# Reshaping a minibinder for an acetyltransferase surface, edit by edit

Target, a GCN5-related N-acetyltransferase (modular protein) from Acidobacteriota, possibly one domain of it: MIGMILETERLILDIWQRADWIELRPIATDVAVMRYITGGVPWSDEKIQSFVNRQIELYGTRGFSRWKLLQKPLHNMIGFCGVGFWRDEMDPEIGWWLARDCWGRGLATEAAIPALRDAFERVRLDRIVSIAMEGNRASLRIMEKLGLTFEDEFESDGFRLLRYAMTREQYVAGRPPAGS

Starting binder, a 70-residue minibinder and the first reference: MSELQRLSERVNRASLDEFIPLYGELASLARRVADELTGEELEQYRAVQKRKRAFARRYEERQEARRRRQ

The structures are models, and the effect of each edit was computed from interface scores; nothing here was measured in an experiment.

The modelled site on the target has two sides. One is a helical stretch, R18 to I27, where the greasy W21 and I22 sit among the charged R18, D20, E23 and R25. The other is centered on L74, in a loop, with the strand residues N76 and I78 and the nearby D101. The binder covered both with its second and third helices. Its F19, Y23, K52, F55 and A56 lay against the first side, while A34, L37, L42 and Y45 met L74. Y45 also reached the target's E23, linking the two sides.

Each design below was compared with the reference, the best design so far.

## Design 1: A34L, D35N, Y45D, K52T

In the reference, A34 on helix 2 packed against the target's L74, and its neighbor D35 only grazed K72 and P73. On helix 3, Y45 hydrogen-bonded to E23 and packed on L74 and N76, while K52 formed salt bridges with D20 and E23 and lay against A19 and I22.

This was a much poorer predicted binder, and the reference stayed. The model gave no trustworthy placement, so new contacts can't be read. Y45D put a negative charge near the target's E23, and K52T removed a positive one, which probably hurt, but the four edits can't be separated.

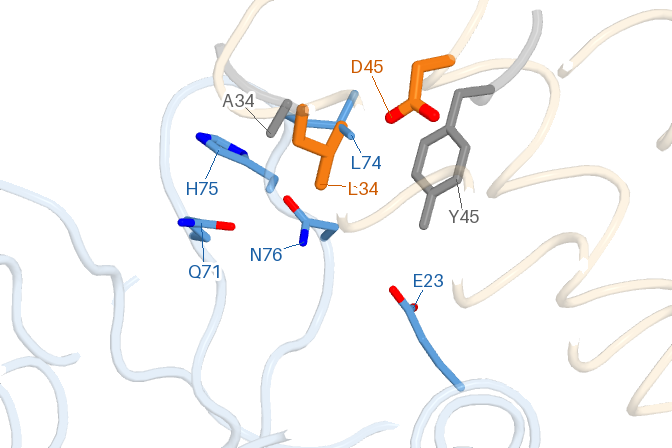
Close-up of A34L and Y45D laid onto the earlier design's pose, old side chains gray, new ones orange, and target residues E23, Q71, L74, H75 and N76 blue. These views use one predicted model apiece and draw its polar contacts as dashes; the description keeps to bonds found in a majority of the models.

## Design 2: E60K

E60, on helix 3, made a salt bridge with the target's R18. The edit reversed its charge.

The predicted effect was neutral, and the reference was kept. K60 had no lasting contact with the target, and the binder's R53 lost its hydrogen bond to Q17. Elsewhere, the side chains of the binder's R46 and Q49 gained hydrogen bonds to the backbone of the target's P73 and H75. These may have made up for the lost salt bridge.

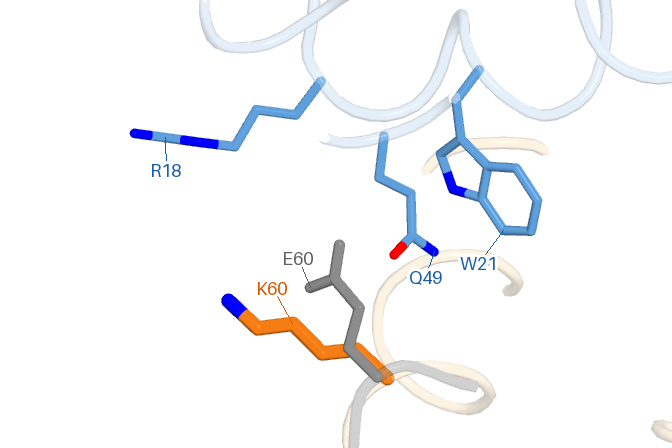
Close-up of E60K with target residues R18, W21 and Q49.

## Design 3: K52R

K52 was edited alone here. In the reference it packed on the target's A19 and I22 and paired with the acidic D20 and E23.

The modelled interface deteriorated, and the reference remained in place. No reliable pose came out, so the fate of those salt bridges is unknown. Arginine keeps the positive charge, so charge alone was apparently not enough; its bulkier end group may suit this spot less well.

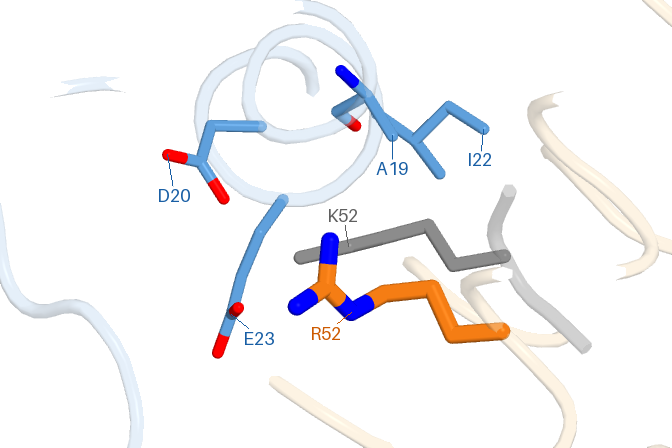
Close-up of K52R with target residues A19, D20, I22 and E23.

## Design 4: F19N, A30N, L42F, E60T

F19 on helix 2 packed on the target's I22, A30 lightly touched L74, and L42 at the start of helix 3 packed on L74. E60 held its salt bridge with R18.

The combination was computed to be highly unfavorable and was not carried forward. Its pose could not be trusted. F19N set a polar side chain against the greasy I22, a likely cost, though its share can't be isolated.

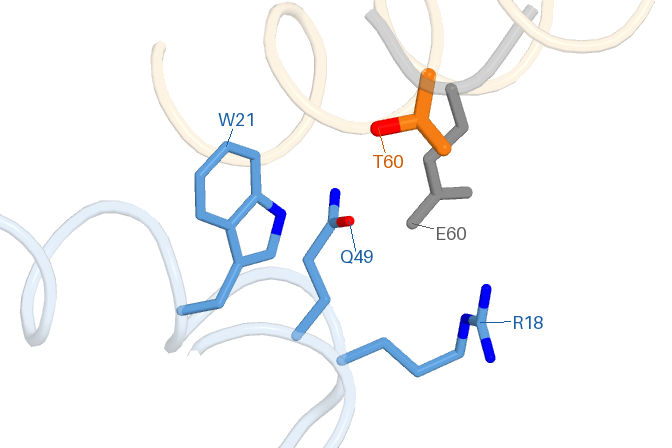
Close-up of E60T laid onto the earlier design's pose, with target residues R18, W21 and Q49.

## Design 5: Y59T

Y59, on helix 3, packed on the target's W21 and hydrogen-bonded to D45.

The predicted effect was negative, so the reference stood. T59 still touched W21, but the hydrogen bond to D45 was gone, as was the salt bridge between the binder's E60 and the target's R18. Threonine is smaller and not aromatic, so it probably covered W21 less fully.

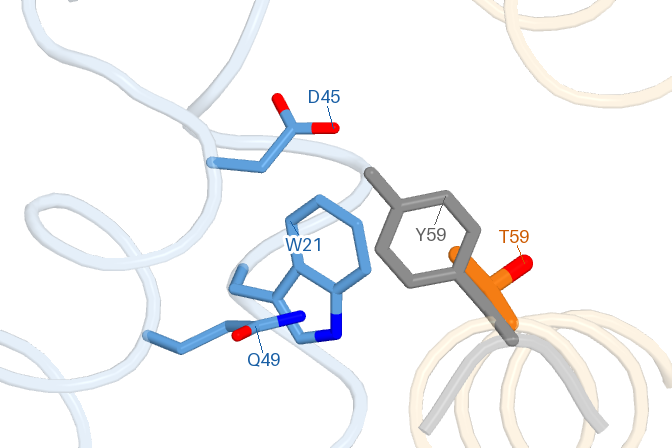
Close-up of Y59T with target residues W21, D45 and Q49.

## Design 6: L37A

L37 sits in the loop between helices 2 and 3, where it packed on the target's L74. The edit trimmed it to a much smaller side chain.

This was a better predicted binder, and it became the new reference. A37 itself only brushed P73 and L74. Around it, the binder's L4 now packed on L74, A30 on N76 and R31 on C102, while I20 lost its contact with W21. The smaller side chain may have let its neighbors settle closer to the target.

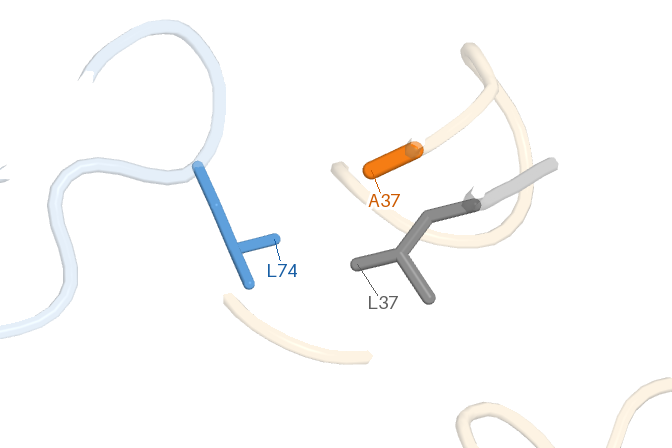
Close-up of L37A with target residue L74.

## Design 7: R31I, D35A, E41Y, L42M

In the new reference, R31 on helix 2 made a salt bridge with the target's D101 and packed on I78, A99 and C102. D35 paired with the target's R105. E41 lightly touched L74, and L42 packed on P73 and L74.

The modelled interface deteriorated badly, and the edits were dropped. No dependable pose was available. R31I and D35A each removed a charge that had faced an opposite one on the target, a plausible cause that the other two edits keep from being certain.

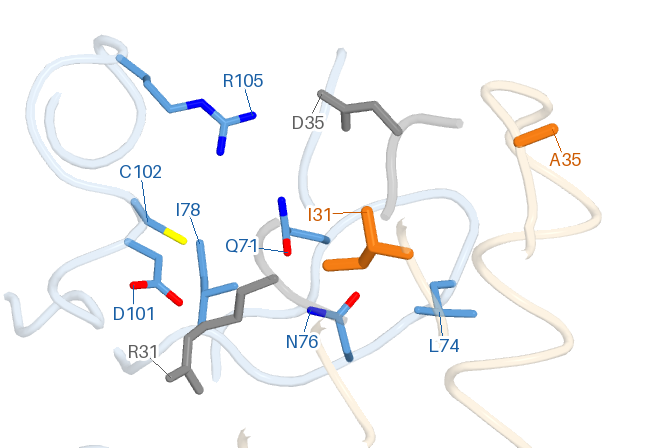
Close-up of R31I and D35A laid onto the earlier design's pose, with target residues Q71, L74, N76, I78, D101, C102 and R105.

## Design 8: Q5E, A34I, L42R, Y59F

Q5 on helix 1 had no lasting contact. A34 packed on the target's Q71 and L74, L42 on P73 and L74, and Y59 on W21 with a hydrogen bond to D45.

The set was computed to be strongly unfavorable, and the reference was unchanged. Yet I34 touched more of the target, adding K72 and P73, and R42 kept both of its predecessor's contacts. F59 still packed on W21 but, without a hydroxyl, lost the bond to D45; the binder's L4 also left L74. The lost polar contact may have mattered, but it can't be singled out.

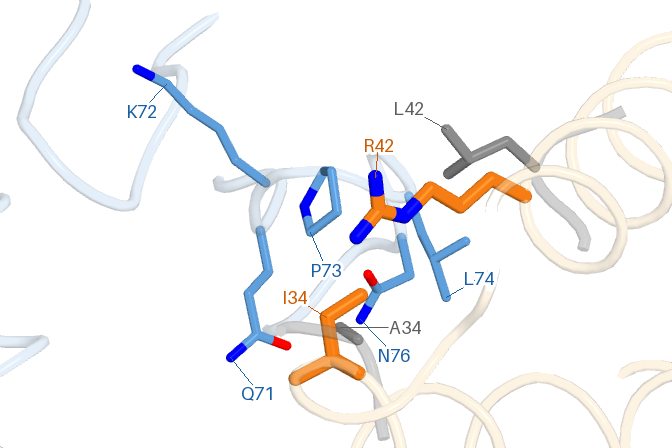
Close-up of A34I and L42R with target residues Q71, K72, P73, L74 and N76.

## Design 9: F55L

F55, on helix 3, packed on the target's I22.

This was a poorer predicted binder, and the reference held. L55 had no steady contact. The binder's Q49 gained hydrogen bonds to the backbone of the target's L74 and H75, and R31 packed on D101, but L4 and A34 came away from L74 and Y23 lost its hydrogen bond to E23. Leucine is smaller than phenylalanine and probably no longer filled the space beside I22.

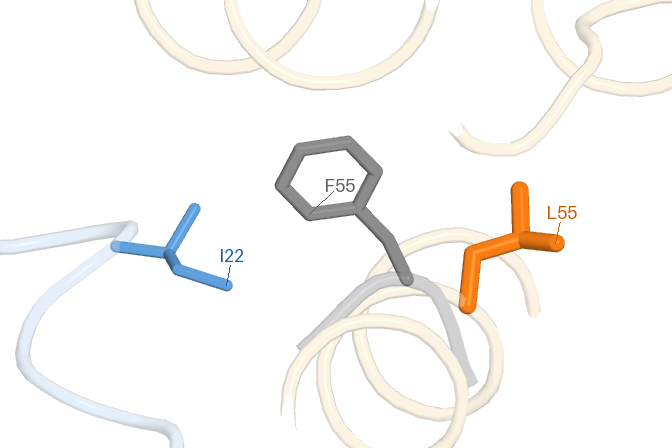
Close-up of F55L with target residue I22.

## Design 10: I20E, D35N, K52R, Q63M

I20 on helix 2 packed on the target's R25, and D35 paired with R105. K52 bridged to D20 and E23, and Q63, late in helix 3, hydrogen-bonded to the target's Q49.

The predicted effect was strongly negative, and nothing was carried forward. The pose was too uncertain to interpret. K52R had already been unfavorable alone, so it may have contributed here; the rest can't be apportioned.

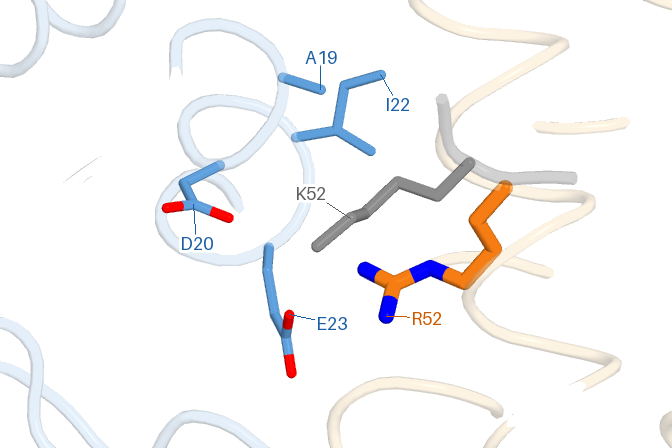
Close-up of K52R laid onto the earlier design's pose, with target residues A19, D20, I22 and E23.

## Design 11: Y45I

Y45 hydrogen-bonded to the target's E23 and packed on L74 and N76. This edit tested the position by itself.

It gave a much poorer predicted binder, and the reference stayed. I45 kept only a slight touch on L74. The binder's L4 left L74 and Y23 lost its hydrogen bond to E23, though I20 regained W21. Isoleucine is greasy but has neither a ring nor a polar group, so it likely could not serve both L74 and E23.

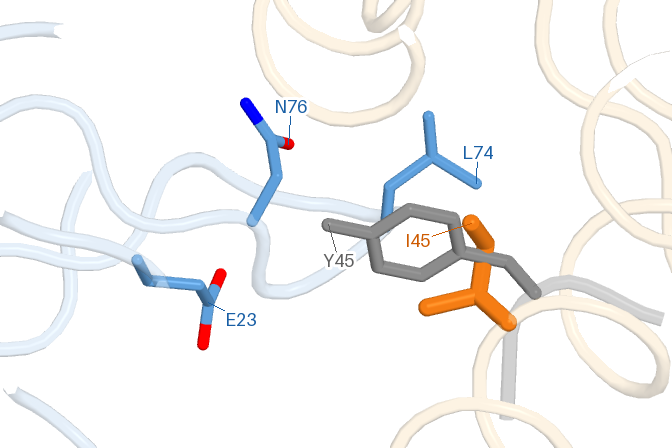
Close-up of Y45I with target residues E23, L74 and N76.

## Design 12: P21E, A37L, L42R, R46Y

P21 on helix 2 and R46 on helix 3 had no steady contact. A37 brushed the target's P73 and L74, and L42 packed on both. A37L restored the starting residue.

The modelled interface improved, and this design became the reference. E21 formed a salt bridge with the target's R25. L37 and R42 packed on L74, and Y46 both packed on L74 and hydrogen-bonded to its backbone. The binder's R32 gained D101, while L4, A30 and R31 lost their contacts with L74, N76 and C102. The new charge pair and the added aromatic ring plausibly helped, but the gain belongs to the set.

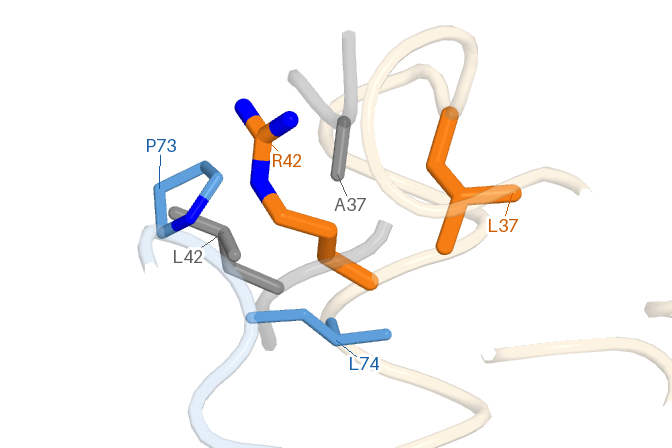
Close-up of L42R and A37L with target residues P73 and L74.

## Design 13: A56F

A56, on helix 3, packed on the target's A19 and I22. The edit put a large aromatic ring in place of a methyl group.

This was computed to be unfavorable, and the reference was retained. F56 touched more of the target, adding R18 and W21, but the hydrogen bonds from the binder's Y59 to D45 and Q63 to Q49 disappeared. The extra bulk probably disturbed its surroundings.

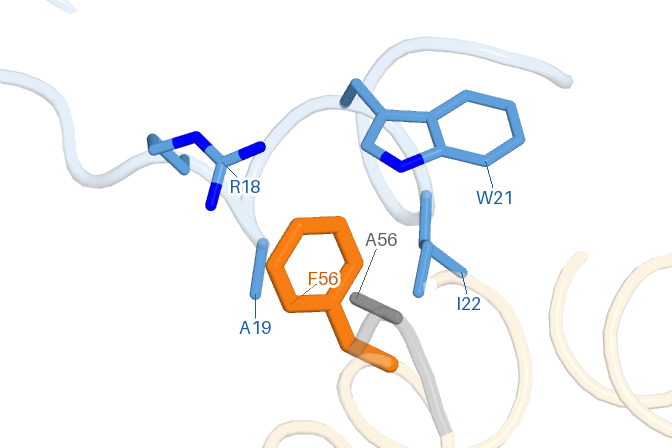
Close-up of A56F with target residues R18, A19, W21 and I22.

## Design 14: L37F, Y45F, R53F, Y59F

L37 packed on the target's L74 and R53 on A19. Y45 and Y59 each combined packing with a hydrogen bond, to E23 and D45 respectively.

The result was a much poorer predicted binder, and the reference stayed. The pose was not reliable enough to show new contacts. Two of the edits removed hydroxyls that had bonded to acidic target residues, a likely loss, but one that can't be separated from the others.

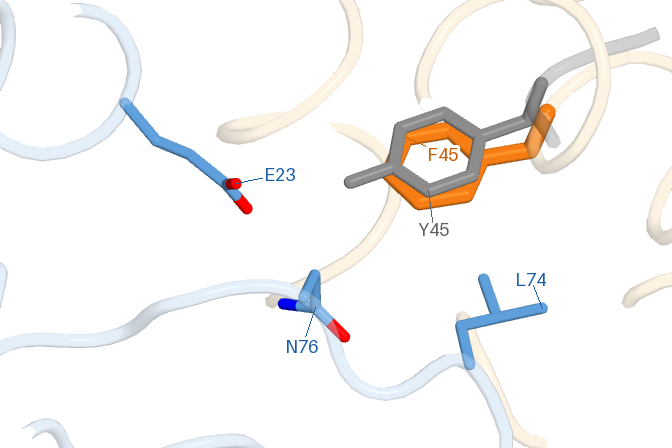
Close-up of Y45F with target residues E23, L74 and N76.

## Design 15: F19L, Y23F, Q49F, E60S

F19 packed on the target's I22, and Y23 on I22 and E23. The binder's Q49 barely reached E23, and E60 held its salt bridge with R18.

The modelled interface worsened sharply, and the edits were discarded. Again, no placement was firm enough to read. F19L gave up an aromatic ring beside I22, which may have cost contact, but the contacts can't settle which edit mattered most.

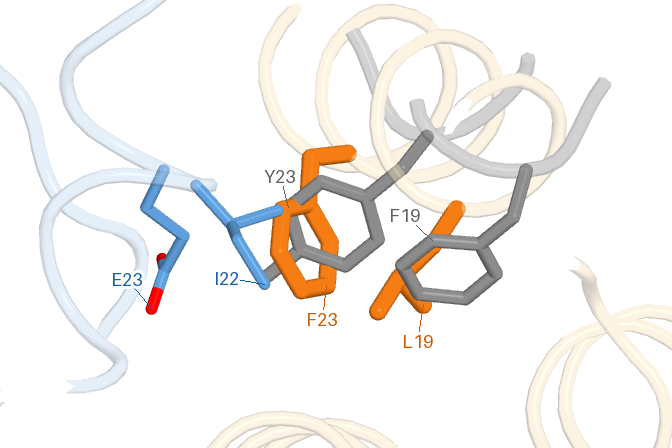
Close-up of Y23F and F19L with target residues I22 and E23.

## The best design

The design with P21E, A37L, L42R and R46Y remained the best, and was a far better predicted binder than the start. With L37 restored, it differed from the start at three positions: P21E, L42R and R46Y.

Final binder: MSELQRLSERVNRASLDEFIELYGELASLARRVADELTGEEREQYYAVQKRKRAFARRYEERQEARRRRQ

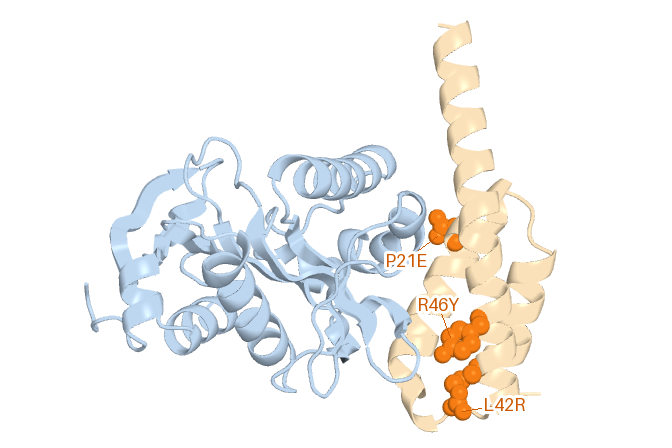
The whole final complex, target pale blue and binder pale orange, with the side chains that differ from the start as orange spheres.

## What this target wants from a binder

The clearest lessons come from single edits. The predictions favor tyrosine at 45, where an aromatic, polar side chain can serve both L74 and E23, and at 59, beside W21 and D45. They favor lysine at 52, facing D20 and E23; arginine was poorer even alone. They favor phenylalanine at 55, against I22, and a small alanine at 56, where more contact did not mean a better prediction.

Other positions are less certain, because their edits came in groups. Keeping F19 and Y23 near I22, and R31 opposite D101, is the cautious choice. Around L74, R42 and Y46 belonged to the best design, as did E21 opposite R25, but none was tested alone, and L42R also appeared in a failed set. Position 37 remains open: alanine helped alone, yet leucine returned in the best design. E60 looks replaceable, since reversing its charge changed little.

What to avoid, on these predictions, is trading away tyrosines that both pack and hydrogen-bond, crowding position 56, or assuming that a matching charge is enough.